The target is the bacterial sulfur reduction protein DsrE.

Target sequence: MREYRVVLHINETERWQVALGNAVNLLKAVGDQAQVICLANGNAVISYENKETVAAMGELAGKGVVFQACRNSMRKMKENNKIAIDEQGLPDFVQVVPAGILALIEHQQAGYAYVKP

Starting binder: SNYISEDDFDMDPEELYEALKEIIARMRAKGASKAEIEQTLQFVLNIFDNDDGVAEIVQRLLAQ

Here is the predicted structure of the unmutated complex.
Amino acid sequence: MREYRVVLHINETERWQVALGNAVNLLKAVGDQAQVICLANGNAVISYENKETVAAMGELAGKGVVFQACRNSMRKMKENNKIAIDEQGLPDFVQVVPAGILALIEHQQAGYAYVKP
Amino acid sequence: SNYISEDDFDMDPEELYEALKEIIARMRAKGASKAEIEQTLQFVLNIFDNDDGVAEIVQRLLAQ
């Protein structure tokens, strides 16, 4: 059975709409053959407190899309008052990774194609 | 570009160097070839859009 493993790298809030659209389109094209990770670092972690974006993410998480947040980015955005939540306030479906770049390397080694929408 | 921006994983150049050095050490311990290590470092450079500072880090690691 053919699998499509993709990691979508989001590092700006404005790129989330394209990234989520890419995930939707991949799921429409290949269904359960898709394994999709959305990894957010930098400013992109701010969107994890946006109600409308989180609702869209949650629908995709219910279809098996994995959402990840870089811990270093969450800490920095909180310290700089760019986000009101900390990692404890992330949506239930969001996984925390200690360092986003290391997670991307591990995903690539696990066979995920890297896409930056 | 000559620096890793604060939005790029919140790592300064020396933190990135040490993190990659640790990854390479783990790859070597698992029997990774030189070509596999080079491919991983090329992937990192691609993530950073061939940033000159990252390219210098990659060159330092390849020289080891």
């Amino acid at each position: 059975m053919r699998e499509y493993r993709v990691v979508l790298h989001i590092n700006e809030t404005e790129r989330w709409q394209v990234a989520l659209g890419n995930a939707v389109n991949l799921l429409k094209a290949v269904g359960d053959q898709a394994q999709v990770i959305c990894l957010a670092n930098g400013n992109a972690v701010i969107s994890y407190e946006n109600k409308e974006t989180v609702a869209a993410m949650g629908e995709l998480a219910g279809k098996g899309v994995v959402f990840q947040a870089c811990r270093n980015s969450m800490r920095k955005m909180k310290e700089n008052n760019k986000i009101a939540i900390d990692e404890q306030g992330l949506p239930d479906f969001v996984q925390v990774v200690p360092a986003g770049i290391l997670a991307l390397i591990e995903h690539q080694q696990a066979g995920y194609a890297y896409v930056k929408p | 570009s000559n620096y890793i921006s604060e939005d790029d994983f919140d790592m300064d150049p020396e933190e990135l160097y040490e993190a990659l050095k640790e990854i390479i050490a783990r790859m070597r311990a698992k029997g990774a070839s030189k070509a596999e290590i080079e491919q991983t470092l090329q992937f990192v450079l691609n993530i950073f859009d061939n940033d000159d500072g990252v390219a210098e880090i990659v060159q330092r690691l390849l020289a080891q």

All structures and outcomes here are computed rather than measured, with each substitution judged from a predicted interface.

The first candidate is A19L, in the binder's first helix, where the alanine rests against target L102. Predicted binding is stronger, and this becomes the running best. The leucine lightly touches target A99, I101 and L102, while binder E6 loses its salt bridge to target K76. The longer side chain probably covers more of this nonpolar patch.

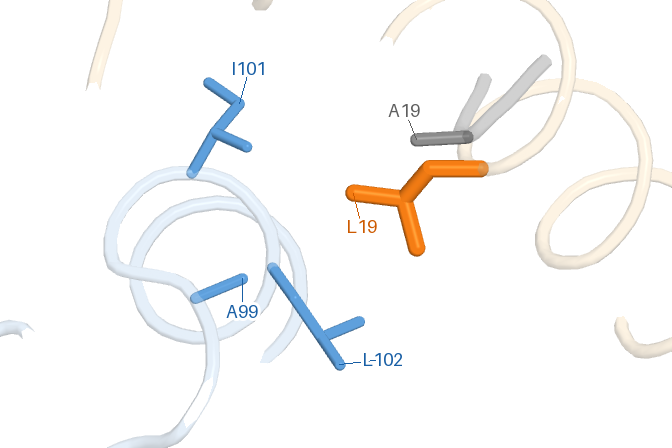
A19L beside target A99, I101 and L102, with the old side chain gray, the new one orange and target residues blue. These views use one predicted model apiece and draw its polar contacts as dashes; the description keeps to bonds found in a majority of the models.

Next comes M11E/I23L/A25E/F43R. Binder M11, in a loop, grazes target N72 and I101; in the first helix, I23 lies against target L102 and I105, and A25 has no lasting contact. F43, in the binder's second helix, packs against target L104, I105, Q108 and Y114. Computed binding goes down. The pose shifts, with E11 hydrogen bonding to target N72, L23 keeping the isoleucine's partners, and R43 retaining only target Q108. Losing the aromatic ring from a largely hydrophobic surface is a likely cause, though it is not isolated.

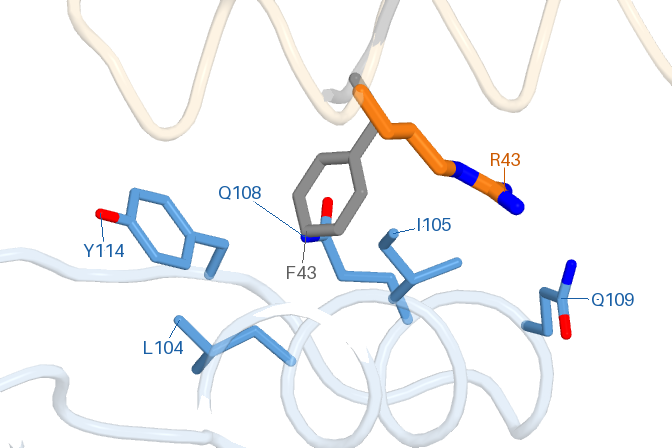
F43R with target L104, I105, Q108, Q109 and Y114.

In E6M/L16I/L20Y/I47Y, the original loop glutamate sits near the like charge of target E12, and first-helix L16 and L20 brush target I101 and I105, respectively. Binder I47, in the second helix, nestles against target I101, L104 and Y114. Predicted binding is far weaker, and the binder cannot be placed reliably. The bulky tyrosines may not fit, but no single substitution can be blamed.

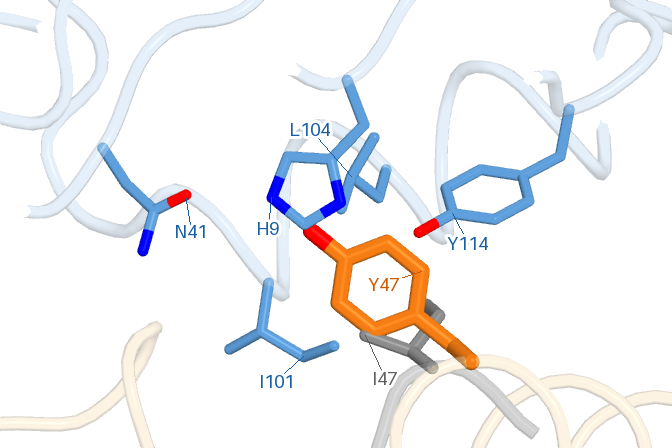
I47Y laid onto the earlier design's pose, with target H9, N41, I101, L104 and Y114.

D7Q/D10N/N46W/I47Q alters both polar and nonpolar contacts. In the binder's loop, D7 hydrogen bonds to target N11 and pairs with target K116, while D10 leans on target N72 and forms a salt bridge with target K76. In the second helix, N46 skims target Y114, and I47 covers target I101, L104 and Y114. The result is weaker predicted binding. Both salt bridges disappear, although W46 packs against target Y114, and Q47 meets target I101 and hydrogen bonds to Y114. Contacts also rearrange elsewhere, with binder F48 leaving target I101. The new interactions apparently do not repay the lost charge pairing and hydrophobic packing.

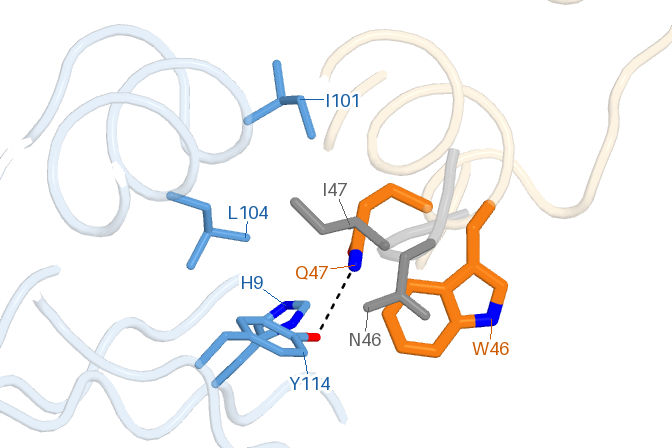
I47Q and N46W with target H9, I101, L104 and Y114.

Of the residues replaced in D7R/A25E/E36A/I57V, only D7 steadily engages the target, through target N11 and K116; the others are spread over the binder's three helices. Computed binding drops. R7 merely grazes target G42 and N43, and binder F9 loses its contact with target H9. Reversing a charge next to a lysine plausibly hurts, though the helix substitutions could also contribute.

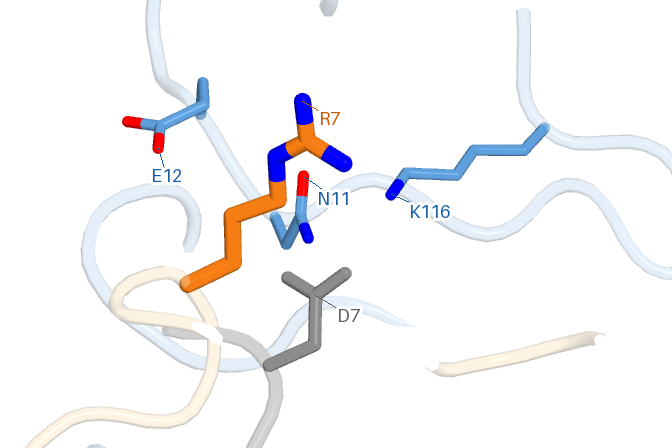
D7R with target N11, E12 and K116.

L20W replaces a first-helix leucine that just reaches target I105. Computed binding goes down sharply, leaving no dependable pose. The large indole may disrupt packing within the binder or against the target, which would also fit the earlier candidate containing L20Y.

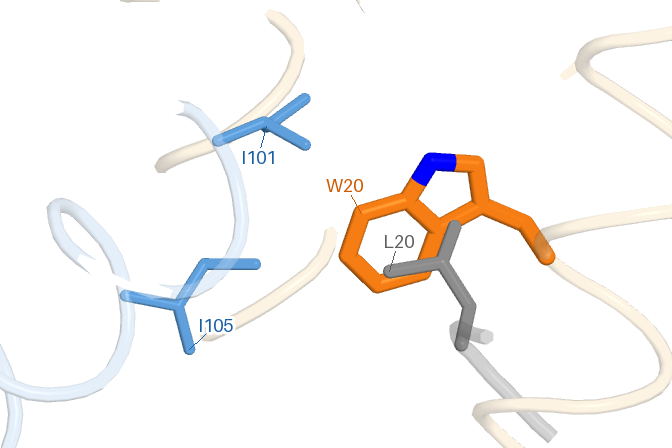
L20W with target I101 and I105.

One helical turn away, L16F changes a leucine in light contact with target I101. Predicted binding weakens. The phenylalanine actually packs more fully against that isoleucine, so the contacts do not explain the loss.

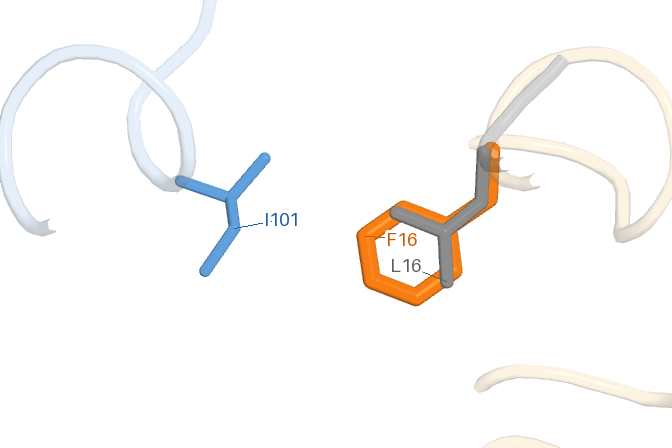
L16F beside target I101.

I23V removes a carbon from a first-helix side chain that sits against target L102 and I105. Computed binding goes up, and I23V joins A19L in the running best. The valine touches the same partners more lightly, and binder F43 loses contact with target I105. A smaller side chain may let the helix settle more comfortably, but the contacts alone do not show why it helps.

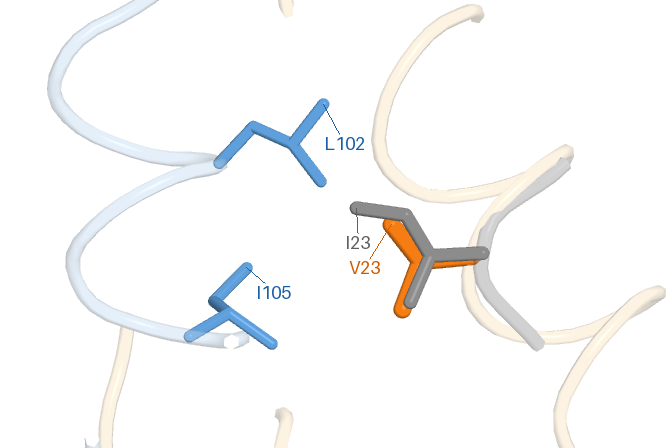
I23V with target L102 and I105.

L20M puts a flexible, unbranched side chain in place of the leucine that brushes target I105. This candidate has weaker predicted binding. Methionine presses more closely on that isoleucine; meanwhile binder D8 gains hydrogen bonds to target N11 and N41, and binder D10 loses its bond to target S73. Together with L20W, this suggests that the position suits leucine's shape better than a longer reach.

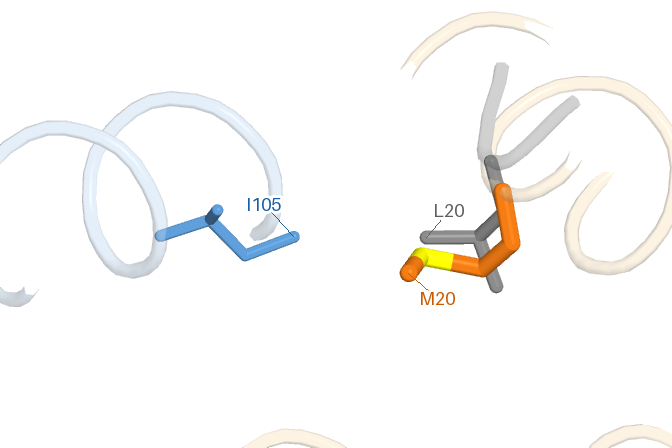
L20M beside target I105.

E6L removes a loop charge that has no persistent target partner in the running best. Predicted binding is essentially unchanged, and the substitution is not kept. The leucine finds no partner either. Elsewhere, binder N2 gains contacts with target R15 and K116, while binder D10 loses its polar links to target S73 and K76 and binder L19 slips off target L102. These changes may offset each other.

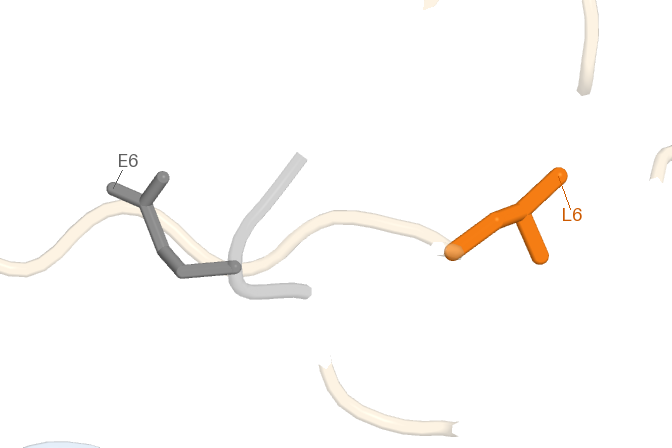
E6L with the old binder laid onto the new pose and no target residue near enough to draw.

Now consider D10G/Q39K/I47V/N50D. Binder D10 rests on target N72, hydrogen bonds to target S73 and pairs with target K76. Binder I47 lies on target I101, L104 and Y114, whereas second-helix Q39 and loop residue N50 make no regular contact. Predicted binding strengthens, and all four substitutions enter the running best. G10 only skims the aspartate's partners, K39 grazes target Q108, V47 keeps the isoleucine's contacts, and D50 stays unengaged. Binder F43 regains target I105, and binder D49 forms a salt bridge with target K116. A more flexible loop and a smaller hydrophobic side chain may help the second helix seat itself, but the credit belongs to the set.

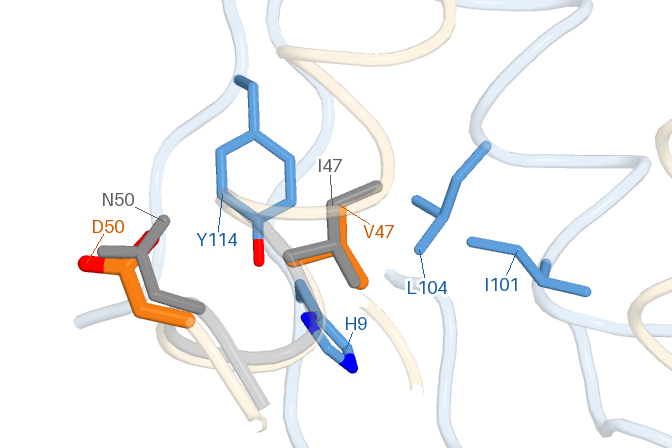
I47V and N50D with target H9, I101, L104 and Y114.

D12T exchanges a loop aspartate that has no stable target contact. Computed binding holds about level, so the running best stands. The threonine is also unengaged, and a new contact between binder Y3 and target K76 brings no evident benefit.

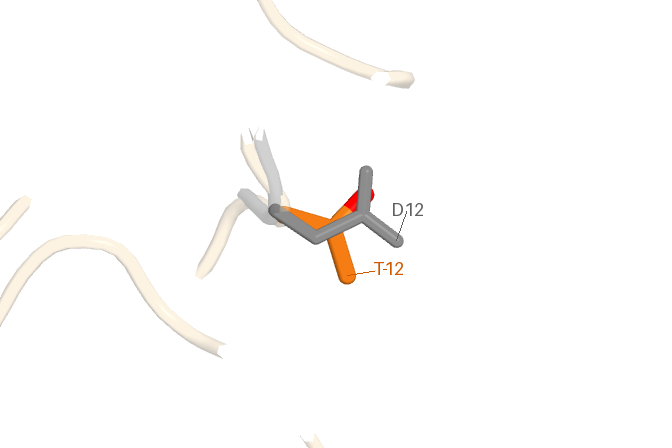
D12T, with no target residue close enough to show.

I4M lies in the loop near the binder's N terminus, where the isoleucine has no consistent partner on the target. There is little change in predicted binding, and I4 stays. Methionine forms no lasting contact either, which probably explains the indifference.

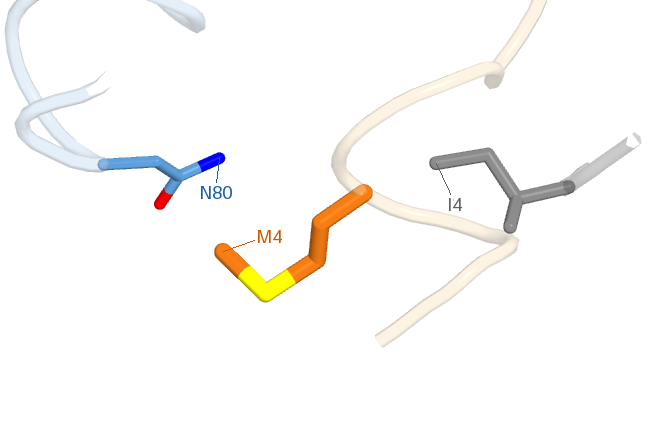
I4M near target N80, with the old binder laid onto the new pose.

F9V replaces a loop phenylalanine that packs against target N41, G100, I101 and L104. Computed binding falls. The valine only brushes target N41, N72 and S73. Since this substitution comes alone, it suggests that the ring's reach into the hydrophobic patch matters.

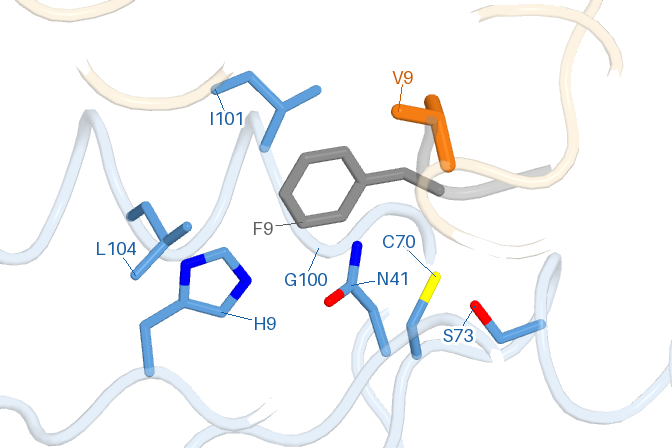
F9V with target H9, N41, C70, S73, G100, I101 and L104.

In N2P/L16Q/V47H/F48V, the original loop asparagine has no steady partner, and binder L16 grazes target I101. In the second helix, V47 covers target I101, L104 and Y114, and binder F48 also leans on target I101. Predicted binding is much weaker, with no trustworthy pose from which to read contacts. Making the side chains around target I101 more polar or smaller probably undermines the hydrophobic center, though the individual effects cannot be separated.

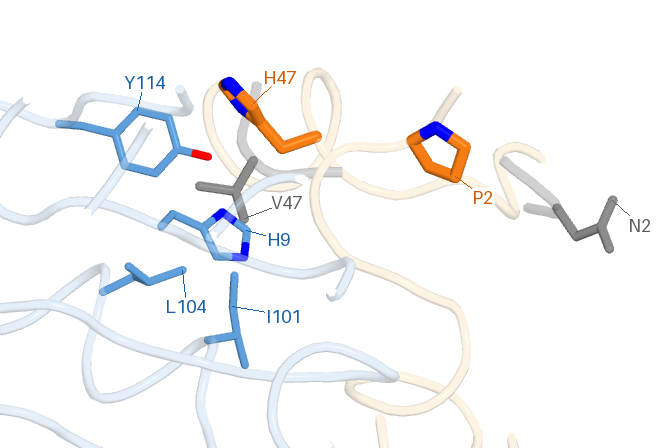
V47H and N2P with target H9, I101, L104 and Y114.

A55R adds a positive charge to the binder's third helix, at an alanine without sustained target contact. Computed binding hardly moves, and the alanine is retained. The arginine likewise stays out of the interface, presumably leaving its charge little to act on.

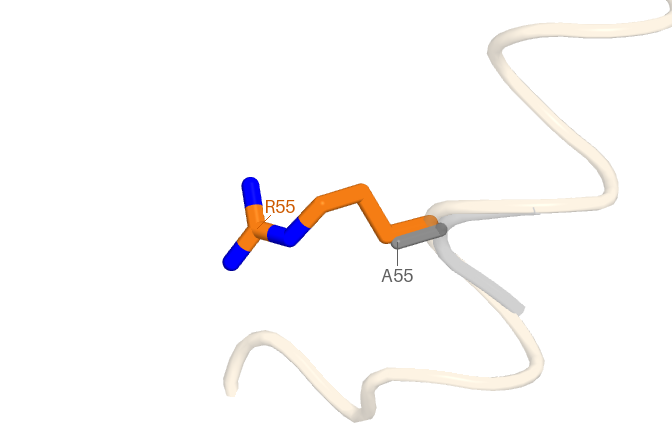
A55R, with no target residue within drawing range.

K34E reverses a charge in the binder's second helix, where the lysine has no regular target partner. Predicted binding remains about the same, and the running best is kept. The glutamate makes no stable contact either, so charge here seems to matter little.

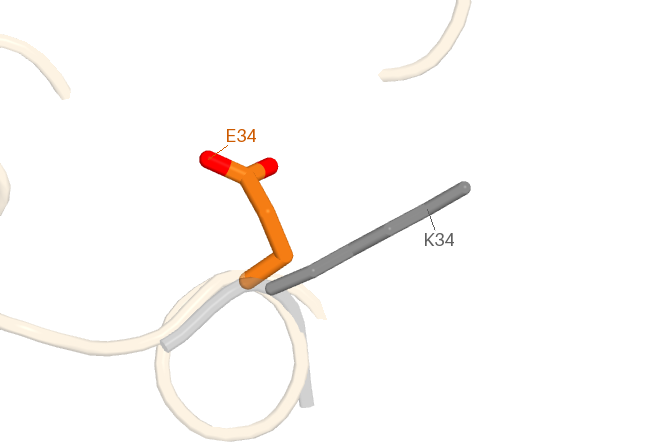
K34E, with no target residue near enough to appear.

The best design overall carries D10G/A19L/I23V/Q39K/I47V/N50D. Its interface is confidently modelled, and its predicted binding is far stronger than that of the starting binder.

Final binder: SNYISEDDFGMDPEELYELLKEVIARMRAKGASKAEIEKTLQFVLNVFDDDDGVAEIVQRLLAQ

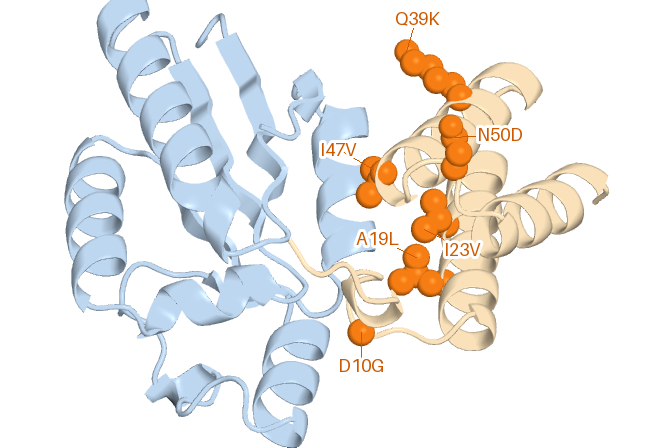
The whole final complex, with the target pale blue, the binder pale orange and side chains that differ from the start as orange spheres.

The predictions favor a binder that covers target I101, L102, L104, I105 and Y114 with hydrophobic side chains of well-matched size. On the binder, that means phenylalanine at 9, leucine rather than alanine at 19, and valine rather than isoleucine at 23. F43, V44, V47 and F48 supply the second helix's nonpolar face, although none was varied alone. Around this center, the favored design keeps binder D7, with a backbone hydrogen bond to target N41, and pairs binder D49 with target K116.

The predictions disfavor shrinking binder F9 to valine or replacing binder L16 and L20 with longer or bulkier side chains, even when these add contact. Candidates that remove the acid at binder position 7, put arginine at 43, or put tyrosine, glutamine or histidine at 47 also lose predicted binding, though always alongside other substitutions. The single changes at binder positions 4, 6, 12, 34 and 55, which lack lasting target contacts, make little computed difference.